Reading the interface between a minibinder and a TetR family regulator

The starting design was a 65-residue minibinder with three helices, set against a mostly helical surface of its target, a TetR family transcriptional regulator from Actinomycetes. All structures here were computed, and every outcome is a prediction from a modelled interface rather than a measurement.

Target sequence: MTRDAIVDAAAELMYVHGVAGTSVDKVLAASGAGKSQMYHYFKNKDQLVEAVITRFLENILGNQPTIFELHDWADFDQWAREILAIQTTPKGPIACPLGNLTGELGDDPKMAPLLDKAYREWESHLQRGLESLREQGKLVEGADPARLAQAALTCVQGGLLMAHLRHDVTPIADALKIALDHLRSHARP

Starting binder sequence: MSSRYAGFTEADLRLWEAAERDLPDADPEDAKEFLALYRYFVSEEGMSMRDAFLEAKRIMREARQ

Co-folded model of the target and the binder:
Amino acid sequence: MTRDAIVDAAAELMYVHGVAGTSVDKVLAASGAGKSQMYHYFKNKDQLVEAVITRFLENILGNQPTIFELHDWADFDQWAREILAIQTTPKGPIACPLGNLTGELGDDPKMAPLLDKAYREWESHLQRGLESLREQGKLVEGADPARLAQAALTCVQGGLLMAHLRHDVTPIADALKIALDHLRSHARP
Amino acid sequence: MSSRYAGFTEADLRLWEAAERDLPDADPEDAKEFLALYRYFVSEEGMSMRDAFLEAKRIMREARQ
């Protein structure tokens, strides 16, 4: 409970202000935790940032849970609708929290590998769905599920970036269509 | 906007709703237990989030038999 309160406060602050703009003291004030409670769970700010990256991915995947159960082509359509639904809330298109951190920390030799690990886990869920389609005989023989999953998520990241920047869902809607069309171009009749 | 279920985010609720489809007659207390199992498997067991989701769902389903 106290650990979750610290991580959730840090995630909110780091989403808004970045890691550099978020001090441990501000996290403690926002969470109601003390320094001894913080250092019981996290030896330093880097460990807290690692927990925040995990929490960001948990929130992202929780908003697109069909990604955990991709059994047929219709499930990939549902996955895309889940992403688009998040972007059509009254608050408008939201920036990807992992995308934001990658922009801030992509050159940081300690943090970049943690961000890469989070993206690889996200990709792995799409890849597993595509491997399931291949096992069912629904992909062409030369299809590469790992490369296809990476390409799909790359499209999604670009769409999220531009949708947020422009306050317009069209870029993410178009990116999702491009990603799904590309995946289906490898479908076996 | 804060969760209506003891600190649940919107992502938590959507994840629970996906699991609930396979858990007939589930109630809001089941959501708390499911999410606790899920977070435990991710943070303490180091499971992938998919495996944690499926394992938490399996445990909840078995407990109802």

On the binder's first helix, A11, R14, L15 and A18 lay along the target from N59 to F68. On its third helix, M49 nestled among target L57, E58, L61, F68 and E121, while R50, F53, L54 and K57 gathered around target F68 and E69. Binder R39, on the second helix, sat near the like-charged target R55. Each trial made replacements in the current lead, initially this design, and was compared with it.

Trial 1, D12T/L15V, left predicted binding about the same and was not kept. Binder position 12 had no steady contact in either form. The shorter valine still met target G62 but no longer reached F68, while binder Y5 gained contact with target A11, E12 and Y15, possibly offsetting that loss.

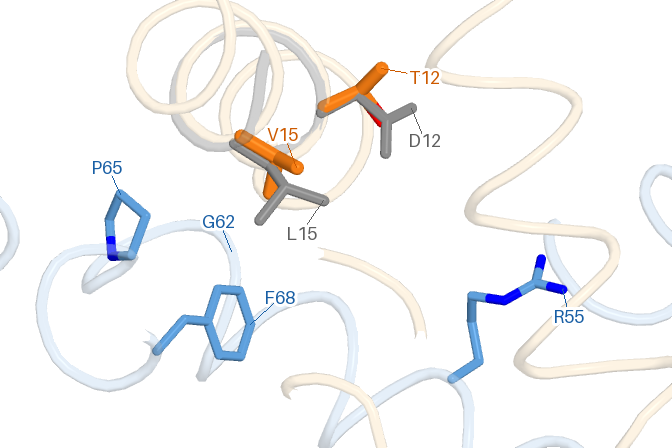
L15V and D12T are shown with target R55, G62, P65 and F68, with old side chains gray, new ones orange and target residues blue. Here and below, any dashes link polar atoms that lie close in one sampled model; only those that persist from model to model count as bonds in the text.

In trial 2, R39Y/R50E/K57R came out behind in the prediction. Binder R50 had hydrogen-bonded to the backbone of target F68, and binder K57 had formed a salt bridge with target E69. The variant could not be placed reliably, so which replacement mattered remained unclear.

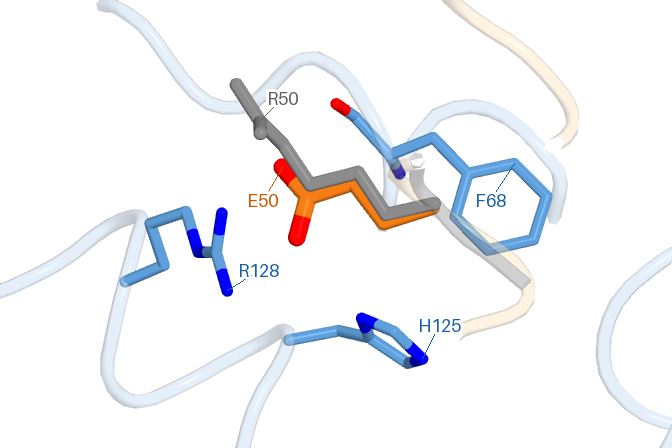
R50E is laid onto the earlier pose beside target F68, H125 and R128.

Trial 3 introduced R14Y/M49F, and the modelled interaction got weaker. Binder R14 had hydrogen-bonded to target N63 and rested against I86, while binder M49 occupied a largely nonpolar hollow. Rigid rings may fit these sites less well than flexible chains, though the variant's position was uncertain.

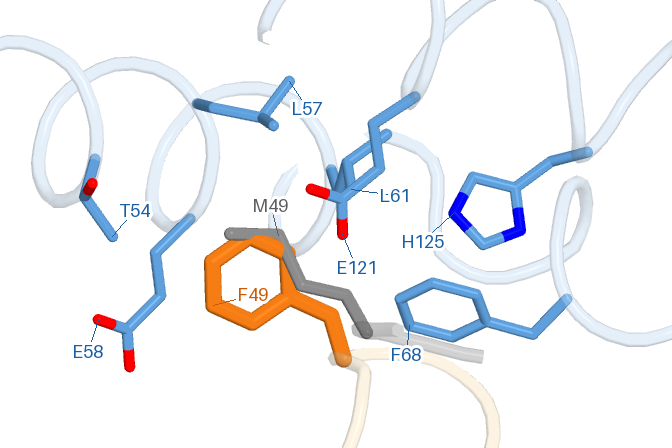
M49F is shown among target L57, E58, L61, F68 and E121.

Trial 4, R14Y/R50Q/F53H, was inferior by the score. It replaced the arginines that hydrogen-bonded to target N63 and F68, and put a smaller, more polar ring where binder F53 had lain against target F68 and E69. No dependable arrangement emerged to separate these effects.

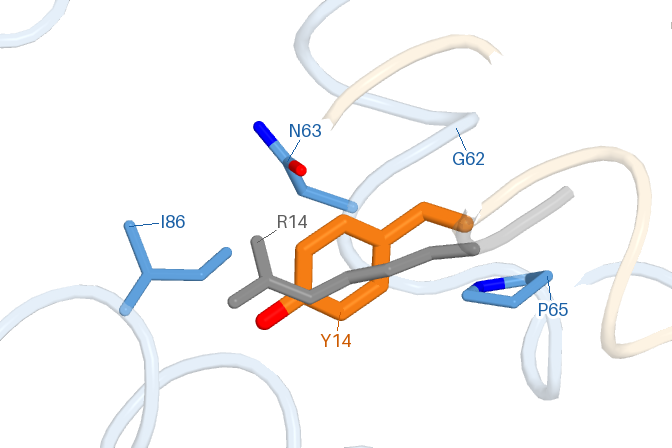
R14Y is overlaid on the earlier pose near target G62, N63, P65 and I86.

Trial 5, A6K/F53Y, was predicted to improve binding and became the current lead. Tyrosine preserved the ring's contacts with target F68 and E69 and added a hydrogen bond to E69, whose carboxylate suits a hydroxyl donor. Binder position 6, in a loop, made no steady contact before or after, so tyrosine seemed the likelier contributor, although it was not tested alone.

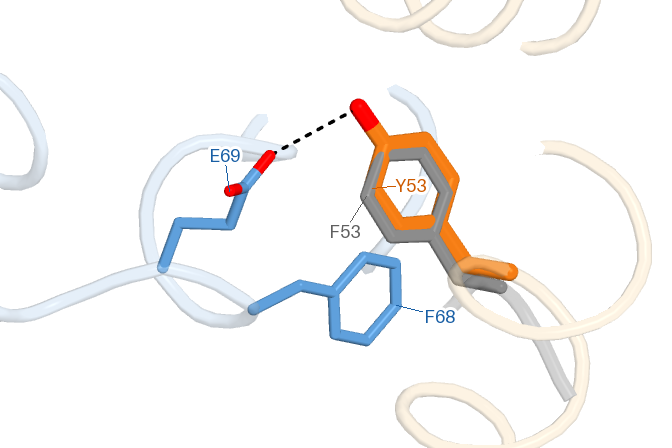
F53Y is shown beside target F68 and E69.

With S48D/L54H in trial 6, the modelled interaction got stronger, and both replacements were carried forward. Binder S48, in the loop before the third helix, had only grazed target E121 and H125. Aspartate lay against both and formed a salt bridge with target R128, despite the nearby negative charge of E121. Histidine exchanged leucine's contact with target E69 for a hydrogen bond to the backbone of target F68. Binder R50 lost its own bond to that backbone and gained contact with target H125, while binder M49 stopped leaning on target E121. The new polar pairings plausibly outweighed these losses.

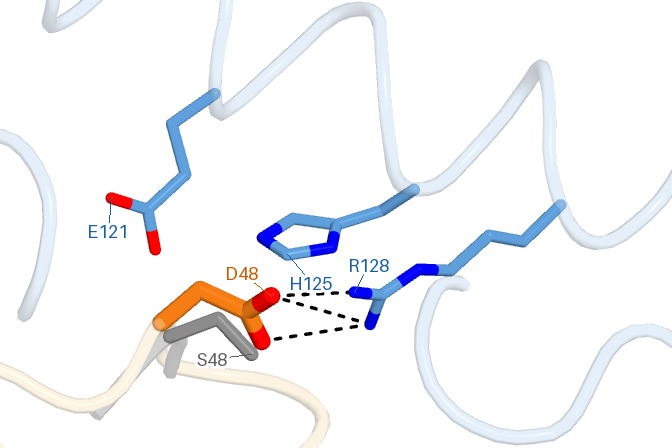
S48D is shown with target E121, H125 and R128.

Trial 7, S43F/D48S/Y53W, fell far behind in the prediction. It removed the charge that paired with target R128 and the hydroxyl available to target E69, and added bulk where binder S43 had skimmed target R3 and E58. Any of these could have contributed, as the complex was too uncertain to interpret.

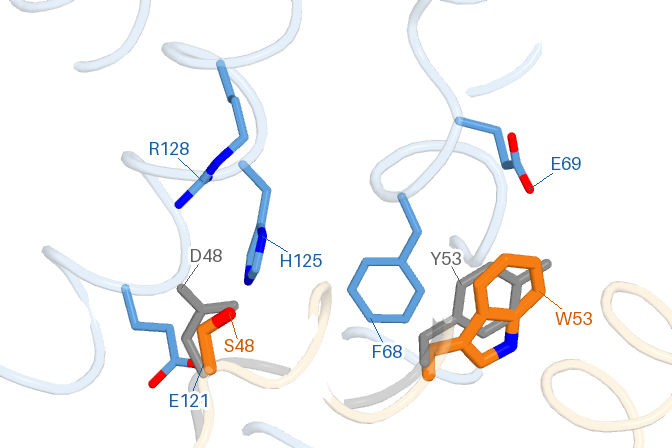
Y53W and D48S are shown with target F68, E69, E121, H125 and R128.

In trial 8, D48E/Y53I was predicted to be very damaging. Glutamate kept the negative charge but lengthened its reach, perhaps awkwardly between target E121 and R128. Isoleucine offered neither a ring for target F68 nor a donor for E69. No trustworthy placement was available to check either idea.

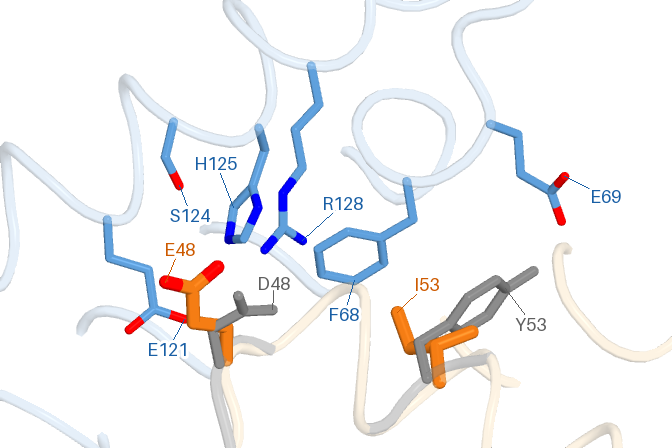
D48E and Y53I are laid onto the earlier pose near target F68, E69, E121 and R128.

Trial 9, R50Q/Y53I, made the modelled interaction much weaker. Binder R50 had stretched across target F68, H125 and R128, a span that glutamine might not cover. The new contacts could not be established, but a second large setback involving Y53I hinted that the tyrosine mattered.

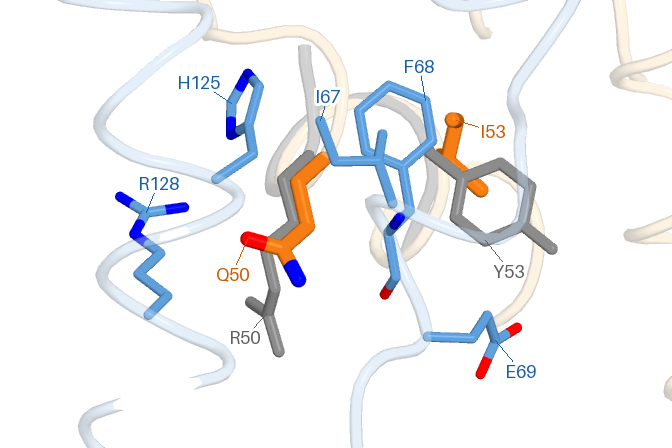
R50Q and Y53I are overlaid on the earlier pose beside target F68, E69, H125 and R128.

Trial 10, A11I/R50H, was predicted to impair binding. Isoleucine added target N63 to alanine's contacts with N59 and G62, and histidine kept arginine's neighbours. However, binder L15 lost a backbone hydrogen bond that the current lead made with target G62, and binder D48 drew away from target E121 and H125. The replacements may have shifted how the binder sat.

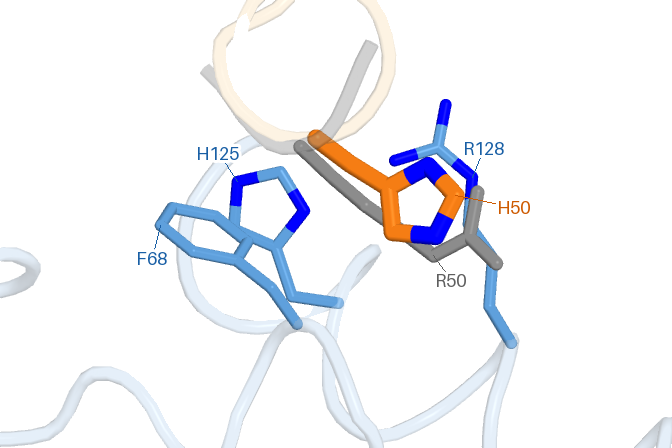
R50H is shown against target F68, H125 and R128.

In trial 11, E10Q/R39L/S43T was far inferior by the score. Binder E10 and S43 had only brushed the target, but in the current lead R39 formed salt bridges with target D4 and E58. Leucine cannot make these, which suggested an explanation, although the variant had no clear placement.

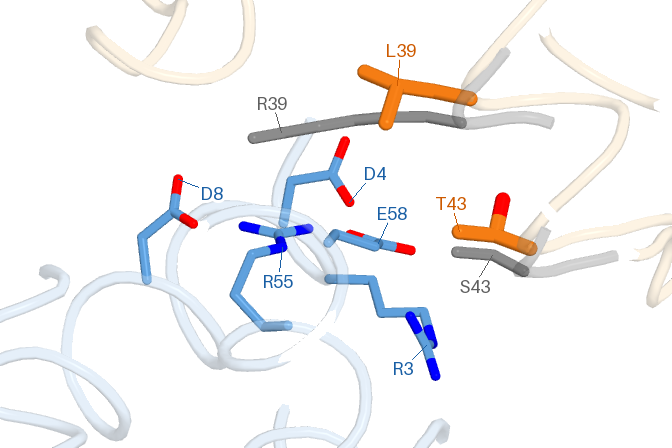
R39L and S43T are shown with target R3, D4, D8, R55 and E58.

Trial 12, E10P/R50L, was predicted to be tolerated, with no real gain, so the current lead stayed. Proline, like glutamate, only skirted target N63, and leucine maintained the contacts with target F68, H125 and R128. Binder R14 gained contact with target P65, while binder L15 lost its backbone bond to target G62. Position 50 therefore seemed to depend more on fit than on positive charge.

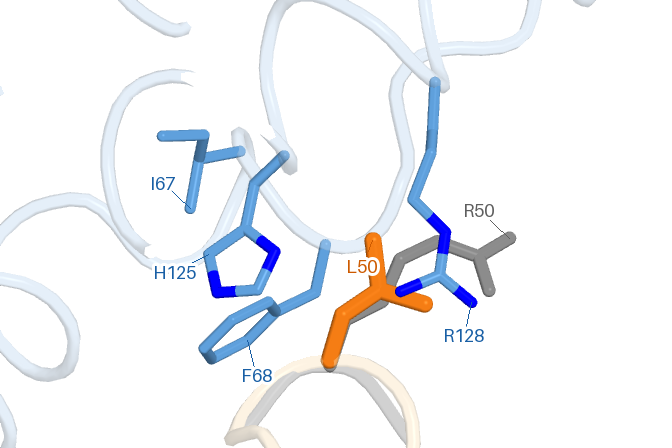
R50L is shown beside target I67, F68, H125 and R128.

With E10R/R39S in trial 13, the modelled interaction became much weaker. The new arginine scarcely reached target N63 and I86, while serine lost the salt bridges to target D4 and E58 and made no steady contact. Binder D48 also slipped from target E121 and H125. Together with trial 11, this pointed to binder R39 as an anchor, though position 10 changed both times.

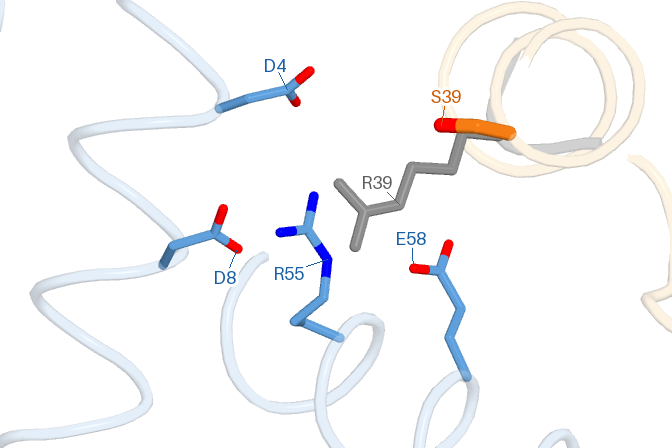
R39S is shown with target D4, D8, R55 and E58.

Trial 14, R50F/Y53M, came out far behind in the prediction. Methionine lacked the ring and hydroxyl that tyrosine had presented to target F68 and E69, and phenylalanine may have fitted poorly beside target H125 and R128. Both ideas remained tentative because the binder's position was unresolved.

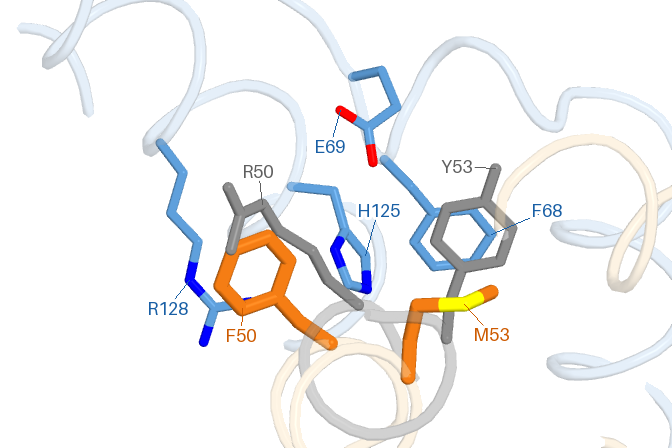
R50F and Y53M are shown near target F68, E69, H125 and R128.

Trial 15, A11Q/L15I/S43Y, was predicted to impair binding greatly. Binder A11 and L15 had both lain against target G62, where the absence of a side chain lets a helix approach closely. Extra length or altered branching might have hindered that approach, as might a large ring at binder position 43, but no reliable structure showed which.

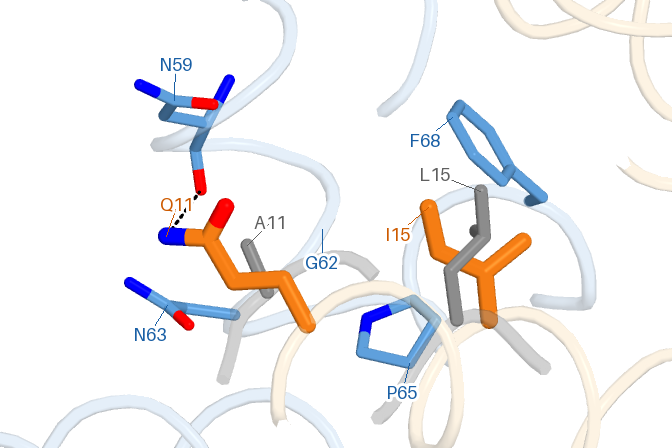
A11Q and L15I are shown along target N59, G62, N63, P65 and F68.

In trial 16, M49D/K57F was predicted to be severely damaging. Aspartate put a charge where methionine had nestled against target L57, L61 and F68, close to the acidic E58 and E121. Phenylalanine could not sustain lysine's salt bridge with target E69. Both were plausible costs, though the variant could not be positioned with confidence.

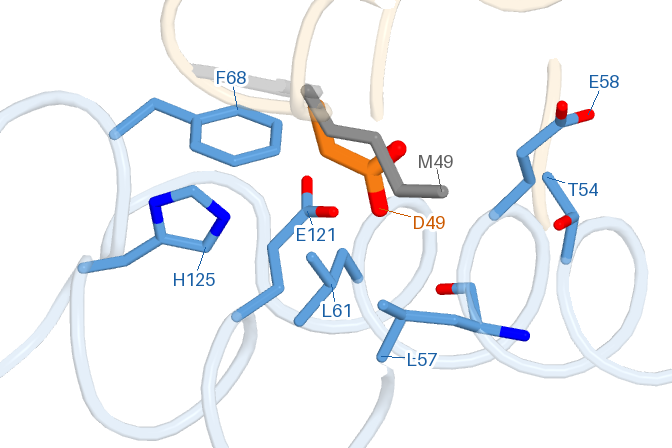
M49D is laid onto the earlier pose among target L57, E58, L61, F68 and E121.

Trial 17, D12Q/K32R/Y38F, came out far ahead in the prediction and became the current lead. Binder positions 12 and 32 had no steady target contact before or after. On the second helix, Y38 had only grazed target F68, whereas phenylalanine settled against target E58, which binder V42 ceased to touch. Losing the hydroxyl may have let the ring sit more comfortably, but these modest contact changes did not explain so large a gain or single out one replacement.

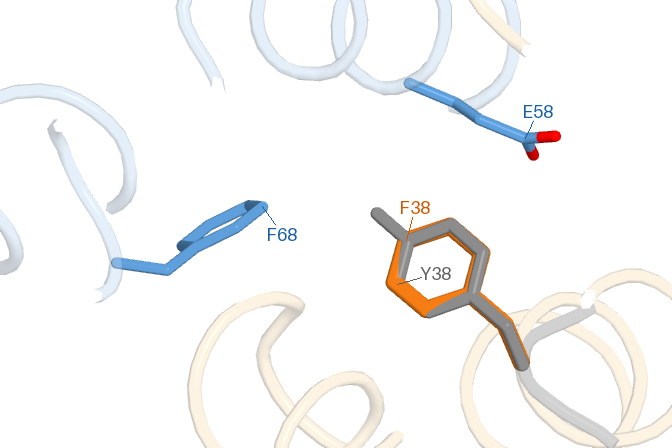
Y38F is shown with target E58 and F68.

Trial 18, E17L/S43T, was inferior by the score and was set aside. Binder position 17 made no steady contact either way. Serine had lightly touched target R3 and R55, and threonine brushed only R3, a difference too small to account clearly for the result.

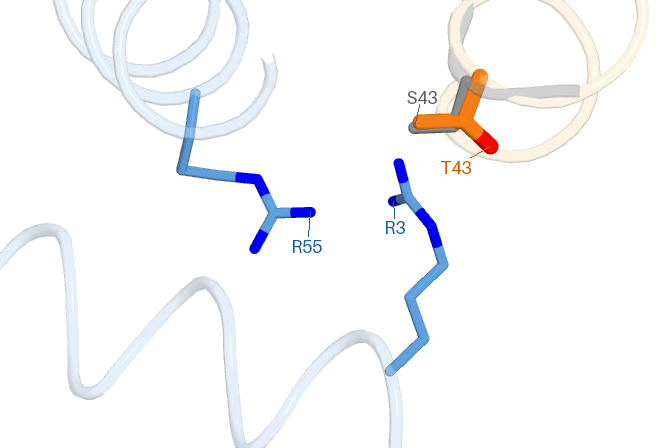
S43T is shown near target R3 and R55.

The best design overall came from trial 17. It carried A6K/D12Q/K32R/Y38F/S48D/F53Y/L54H, and its modelled interaction was confidently placed and far stronger than that of the start.

Final binder sequence: MSSRYKGFTEAQLRLWEAAERDLPDADPEDAREFLALFRYFVSEEGMDMRDAYHEAKRIMREARQ

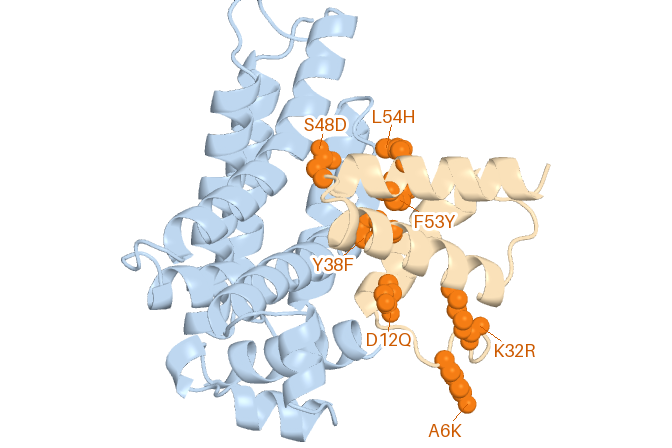
The whole final complex is shown with the target pale blue, the binder pale orange and side chains that differ from the start as orange spheres.

For this target, the predictions favored a nonpolar centre ringed by matched polar partners. At the centre, a flexible methionine at binder position 49 fitted against target L57, L61 and F68. Around target F68 and E69, the favored binder offered a hydroxyl-bearing ring at 53, a hydrogen-bonding histidine at 54 and a positive charge at 57. Binder D48 and D51 paired with target R128, binder R39 bridged target D4 and E58, and binder F38 rested on that same E58. On the first helix, a small A11, a hydrogen-bonding R14 and a nonpolar L15 followed the target surface around G62 and N63. Binder position 50 accommodated arginine or leucine.

The predictions disfavored designs that gave up binder R39 or Y53, altered D48, put a charge or ring at 49, placed tyrosine at 14, or enlarged 11 or 43. Because replacements always came in groups, each of these preferences remained an inference about a position's role.